Nanobody replacements against a nucleotidyltransferase domain

The target is a polymerase beta nucleotidyltransferase domain-containing protein from Bacillota: MSLEISHFDKEIIKNLLLQRVSPYLIIVFGSYAKGNAGVYSDVDIAFLSDEEHGDYFVFMTAQELAGLLGREVDLVDLKKASTVFQAQVVGKGTVVHSTDEKKRMLFCLTVLKKYAKLNEERRCILEKLAERGSIYG

The starting nanobody binder, numbered sequentially along its chain: QVQLAETGGGLVQPGGARTLSCAASESISSMFLMGWYRQAPGKPRELVAEIARNGATRYGDSLKGRFTISRDNAANTVNLQMNNLAPEDTALYYCNAKRLRPVSLDEYWGQGTQVTVSS

The predicted pose of the binder on its target:
């Protein structure tokens, strides 16, 4: 059985990132989001913040999380990532924390619009967002 | 500085039970994480259990569900209930607390309490 991100791990990720990078959105992606995680799998985390953070600071925050979680951590400032990567994260990732649903929706729509221009596969991403984004609730 | 004091250690027979208690000099409600670690002679220190402020818990892989961590806010302690103890559980058990600051993570350790399970 594949490991999922535990309630304990989600709490650690949420509270540490809130204190370090003031995110309005935190998403776990990669093997943990897909349910394919093994015991030693990296934890892949993306965040969105209105504040600017240097790459070294984000790297050091990832190392801090790794120590707390006992696993390697990749931490990505999603604002700085490529459009293809952004689309994959919002389409296939699992939201751990969100404090501003309007900003999240605008970001997702902007990314999906840009991604659709780059290739012809936007339908899959829109279906994923509709399922996850019970936007009516 | 936060002071942590462990109690409850001692000699116990195989299959026995024991509760360790960690008293803190400041409110445990102010700690981001509190937990227990152990170190047997010649081995690295390993995680036994941790508890977050919201009550979420995590346990070390080798414990097979025999240990339970809990908070007692009234007594201002974090407790470790250990059941079905075996000789491999013999170790010095340390209380740990982590306080989350805006730019740092402060960490505090107790002096440890010895648990010895007779072979």

All structures and effects described here come from computer prediction of the interface, with nothing measured.

Q: What does A56Y+R58K+L100W+P102T do to the binder? In CDR2, A56 contacts target H7 and F8, while R58 contacts F8 and hydrogen-bonds to the target backbone at L68 and L69. In CDR3, L100 meets target L16 and Q19, and P102's backbone bonds to target R20.

A: The predicted effect is strongly negative, and no reliable binding arrangement emerges. The large aromatic rings may crowd the interface, but no replacement is tested alone.

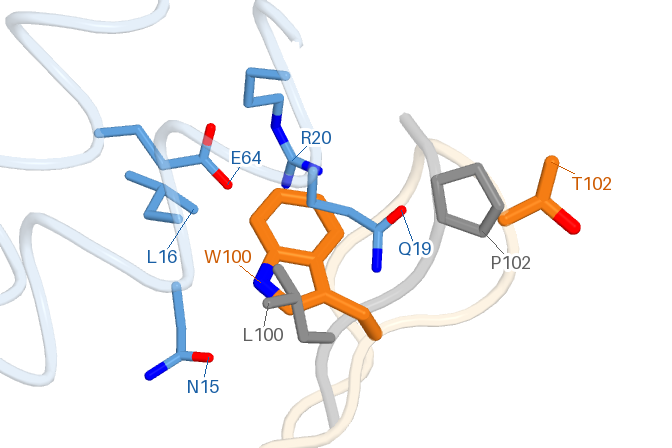
L100W and P102T overlaid on the earlier pose, with old side chains gray, new ones orange and target N15, L16, Q19, R20 and E64 blue. Throughout, dashed lines are the polar contacts of just the one model drawn; only those that persist from model to model count as bonds in the text.

Q: How does L33S+L100E+P102E+V103K fare? L33, in CDR1, rests on target F8 and I12. L100 and P102 hold the target's L16–R20 stretch, and V103 grazes target R20.

A: This mutant is a much poorer predicted binder, with no dependable placement. Trading two leucines for polar residues probably sacrifices hydrophobic contact.

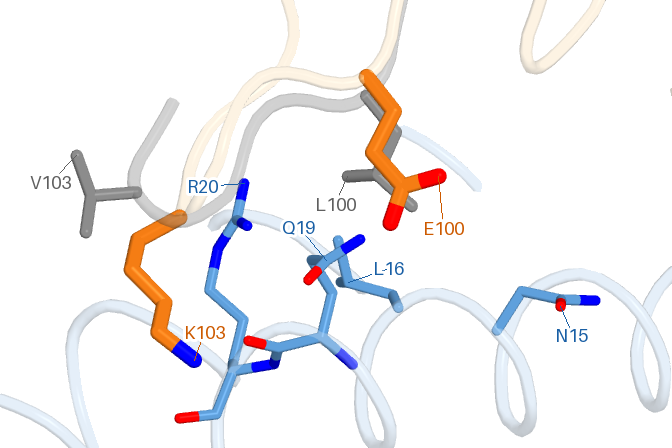
L100E and V103K overlaid on the earlier pose, beside target N15, L16, Q19 and R20.

Q: What about A52L+E107Y? A52, in CDR2, touches target F8, while E107, in CDR3, has no stable contact.

A: The pair is predicted to be advantageous and becomes the current lead. L52 reaches target F8, E11 and I12, and binder R58 gains a salt bridge to target D9. Binder L33, N54 and A56 lose packing against target I12, E11 and H7, respectively. Y107 makes no lasting contact, so leucine's fuller coverage of the helix is the likelier cause.

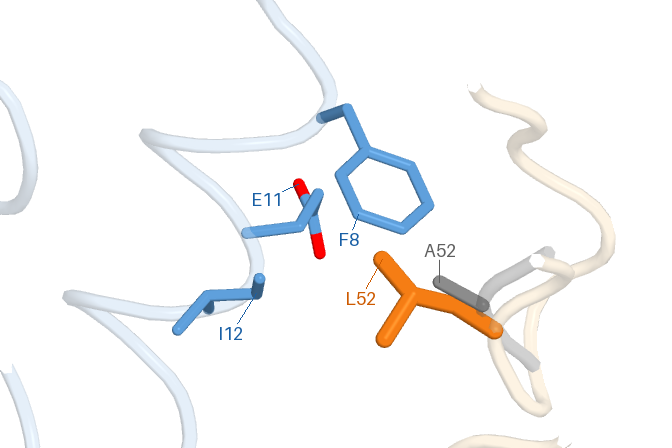
A52L with target F8, E11 and I12.

Q: Does I28V+K98R change anything? I28, in CDR1, has no regular contact, and K98, in CDR3, lies against target L68.

A: The mutant is predicted to be tolerated, leaving the current lead unchanged. V28 makes no stable contact, R98 only brushes target G67 and L68, and binder F32 picks up L68. Both replacements conserve side-chain character, which may explain the similar result.

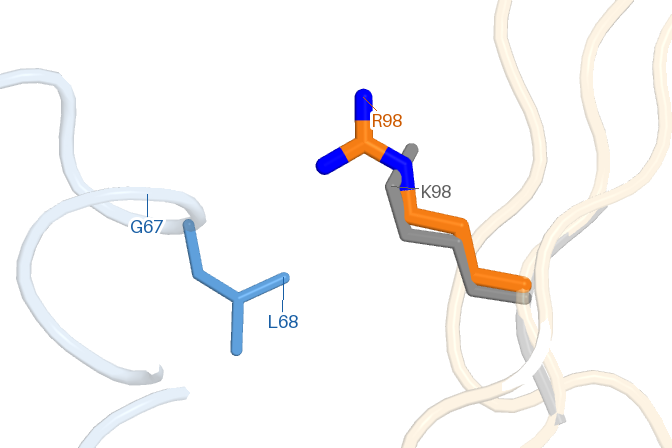
K98R with target G67 and L68.

Q: What follows from S29A+R53S? Neither S29 in CDR1 nor R53 in CDR2 consistently touches the target.

A: The predicted effect is neutral, and neither is kept. The new residues also lack steady contacts, suggesting that these positions contribute little here.

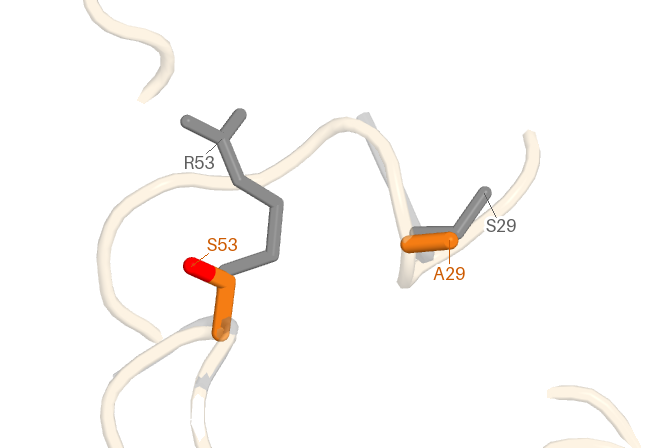
S29A and R53S, with no target residue near enough to draw.

Q: How does R99H+S104G compare? Within CDR3, R99 has no stable contact, while S104 bonds to target R20 through its backbone.

A: It comes out level in the prediction and is not adopted. H99 remains uninvolved, and G104's backbone bonds to target R20 and E64. Binder F32 gains target L16 and L68, and binder A56 gains target F8, but R58 loses its bond to L68. Serine's side chain appears dispensable.

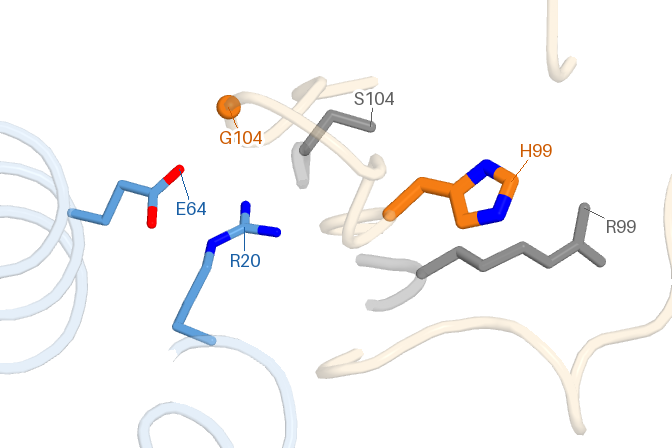
S104G and R99H with target R20 and E64.

Q: What happens with L33E+P102R? L33 sits against target F8, and P102's backbone bonds to target R20.

A: The pair is predicted to be severely damaging, with no convincing pose, and is discarded. Glutamate may suit the hydrophobic F8 patch poorly, and losing proline could loosen the loop that holds R20.

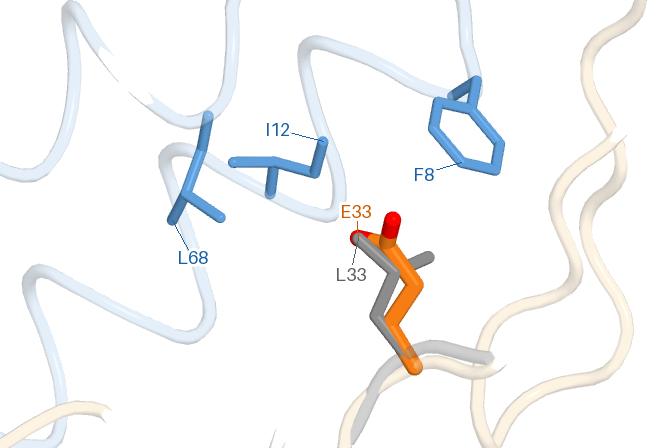
L33E overlaid on the earlier pose, beside target F8, I12 and L68.

Q: And V103T+S104K? V103 lightly touches target R20, to which S104's backbone bonds.

A: The predicted effect is negligible, so the current lead stands. T103 grazes target R20 and E64, and K104 preserves the bond to R20, probably because a backbone bond does not require serine.

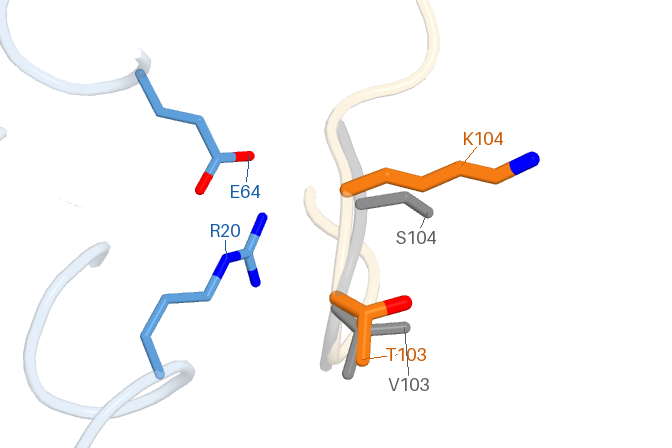
S104K and V103T with target R20 and E64.

Q: What does F32D+L52R+P102V+L105N do? F32, in CDR1, covers target I12 and N15, and L52 covers target F8, E11 and I12. P102 bonds to target R20, and L105, in CDR3, contacts target L68.

A: It comes out far behind in the prediction, without a trustworthy pose, and is dropped. Three hydrophobic contact residues turn charged or polar, plausibly leaving the target's oily surface without partners.

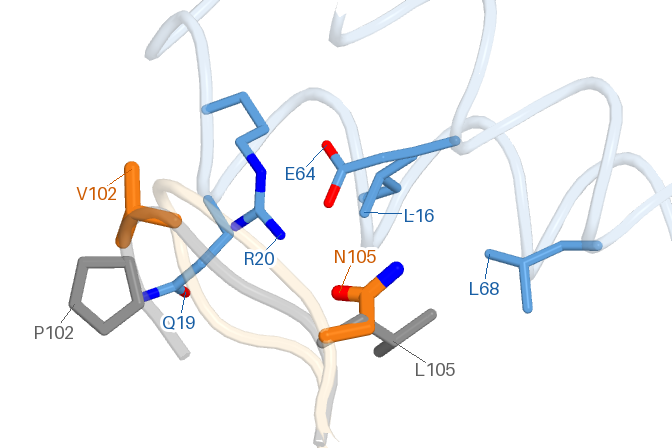
P102V and L105N overlaid on the earlier pose, beside target L16, Q19, R20, E64 and L68.

Q: How does L33D+T57E+L100F+L105P perform? L33 contacts target F8, which T57 in CDR2 skims. L100 meets target N15, L16 and Q19, and L105 meets target L68.

A: The predicted effect is heavily negative, with no settled arrangement, and nothing is kept. Two acids near F8 could be costly, as could a proline that constrains CDR3 and removes a backbone hydrogen-bond donor.

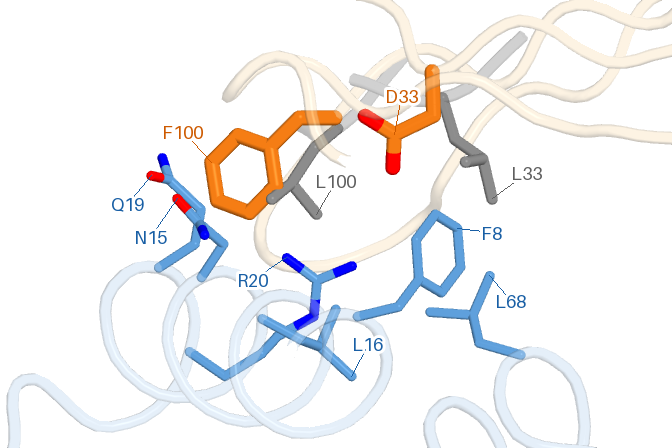
L100F and L33D overlaid on the earlier pose, beside target F8, N15, L16, Q19, R20 and L68.

Q: What comes of L33F+N54R? L33 lies on target F8, and N54, in CDR2, hydrogen-bonds to target E11.

A: This is a far poorer predicted binder and is set aside. F33 contacts target L68 instead of F8, and R54 only grazes E11 despite their opposite charges. Binder A56 gains F8, but F32 loses target I12 and K98 loses L68. Hydrophobicity alone may be insufficient at 33, although R54 could also be responsible.

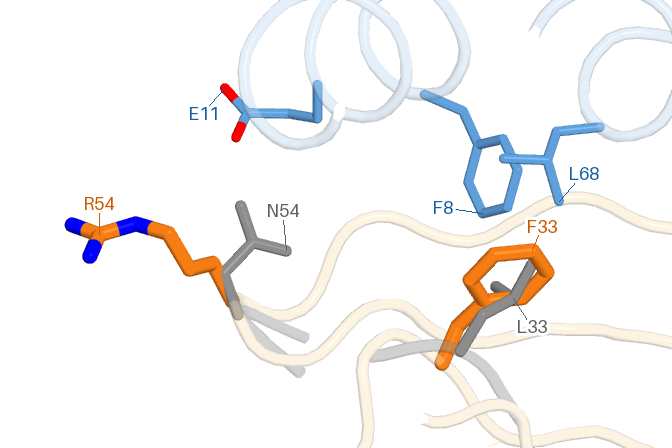
L33F and N54R with target F8, E11 and L68.

Q: What about N54A+A56K+S104T+L105P? N54 bonds to target E11, and A56 skims target H7 and F8. S104's backbone bonds to target R20, and L105 contacts target L68.

A: The mutant falls well behind the current lead in the prediction and has no reliable pose. Lysine beside F8 and proline at 105 are plausible causes, though neither is isolated.

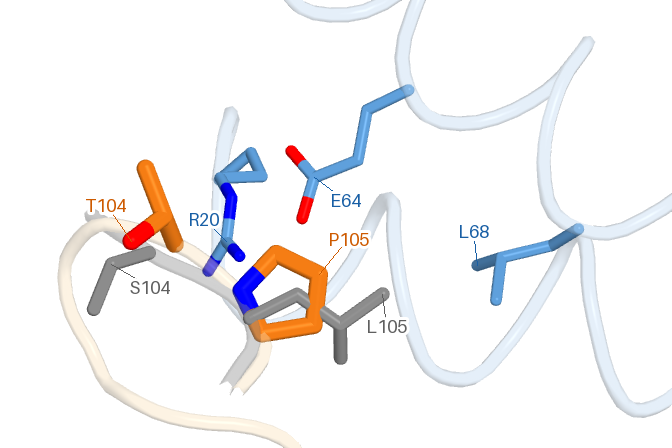
L105P and S104T with target R20, E64 and L68.

Q: How does N54T+A56V+K98R+R99H fare? N54 bonds to target E11, A56 skims target H7 and F8, K98 contacts target L68, and R99 has no stable partner.

A: It comes out ahead in the prediction, and all four replacements enter the current lead. V56 packs against H7 and F8, T54 brushes target E11 and N15, R98 brushes L68, and H99 stays uninvolved. Binder F32 gains target L16 and L68, and binder L100 gains a backbone bond to target Q19, while R58 loses its bond to L68. K98R and R99H appeared in neutral mutants earlier, so the CDR2 pair, perhaps valine's snug fit, is the likelier source.

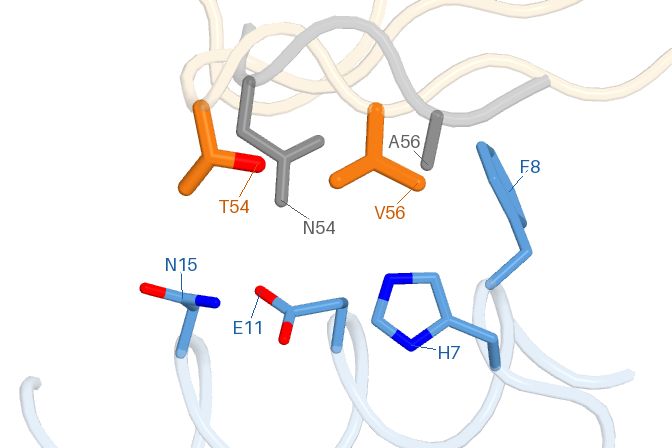
A56V and N54T with target H7, F8, E11 and N15.

Q: Does S29A+S104G make a difference? S29 has no regular contact, and S104's backbone bonds to target R20.

A: Both are predicted to be tolerated, but are not carried forward. A29 remains uninvolved, and G104 bonds to target R20 and E64. That extra bond may be offset by the loss of backbone bonds from binder L100 to target Q19 and binder L105 to E64.

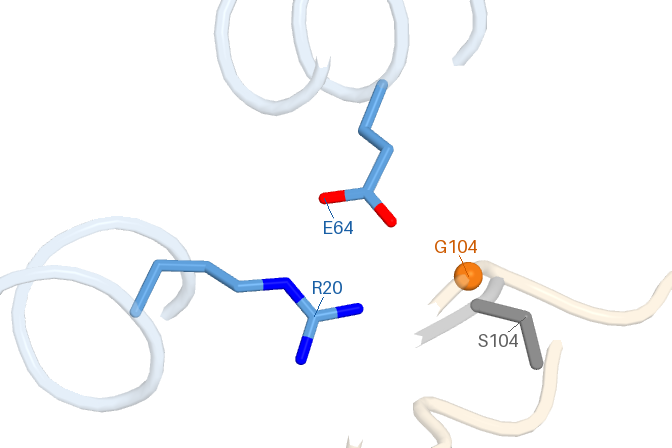
S104G with target R20 and E64.

Q: What does F32V+P102I+V103K+S104F do? F32 now spans target I12, N15, L16 and L68. The backbones of P102 and S104 bond to target R20, which V103 grazes.

A: The combination is predicted to be very damaging and is rejected. V32 merely brushes L68. I102 retains its bond, but K103 and F104 only skim target R20 and E64. Binder R98 gains a bond to target G67's backbone, while L100 loses its bond to Q19. Losing the broad aromatic contact probably contributes.

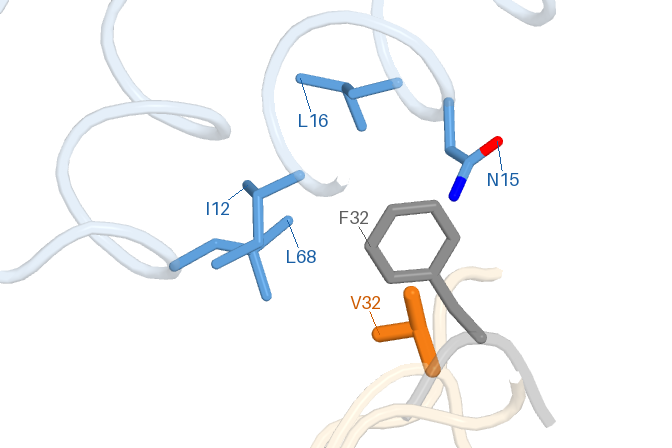
F32V with target I12, N15, L16 and L68.

Q: How does L33Q+L52F+R58H+S104Q compare? L33, L52 and R58 all contact target F8. L52 also meets target E11 and I12, R58 pairs with target D9, and S104 bonds to target R20.

A: The predicted effect is sharply negative, with no credible pose. Changing three partners of F8 together likely disrupts its enclosure, and mostly neutral histidine is a poor substitute in a salt bridge.

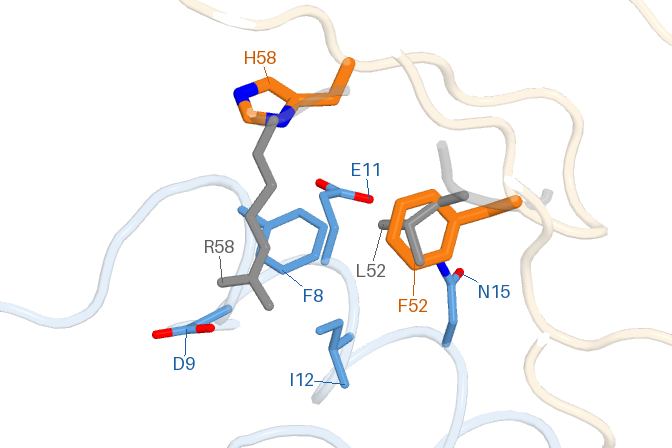
L52F and R58H with target F8, D9, E11, I12 and N15.

The best design overall carries A52L+N54T+A56V+K98R+R99H+E107Y and is a better predicted binder than the start, with moderate confidence in its interface: QVQLAETGGGLVQPGGARTLSCAASESISSMFLMGWYRQAPGKPRELVAEILRTGVTRYGDSLKGRFTISRDNAANTVNLQMNNLAPEDTALYYCNARHLRPVSLDYYWGQGTQVTVSS

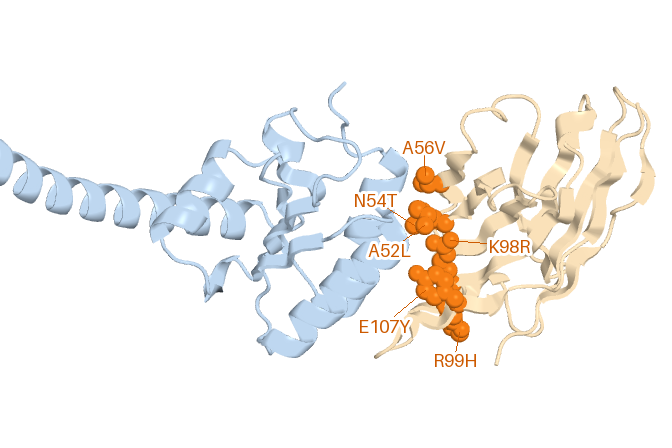
The final complex, with the target pale blue, the binder pale orange and side chains differing from the start as orange spheres.

The predictions favor close hydrophobic coverage of this helical target site. Binder L33, E50, L52, V56 and R58 surround target F8, with medium-sized aliphatic side chains favored at 33, 52 and 56, and arginine at 58 also pairing with target D9. Aromatic F32 bridges target I12, L16 and L68, while binder L100 and L105 cover L16 and L68, respectively. The binder backbone at 101, 102 and 104 holds target R20, and R53 bonds to target Q19 in the final model. Positions 28, 29, 98, 99 and 104 accept some variation.

The predictions argue against charge or polarity at 32, 33, 52, 100 and 105, aromatic rings in place of the aliphatic contact residues, proline at 105, and any of the tested substitutes for P102. Because every mutant combines replacements, these preferences remain inferences from groups of changes.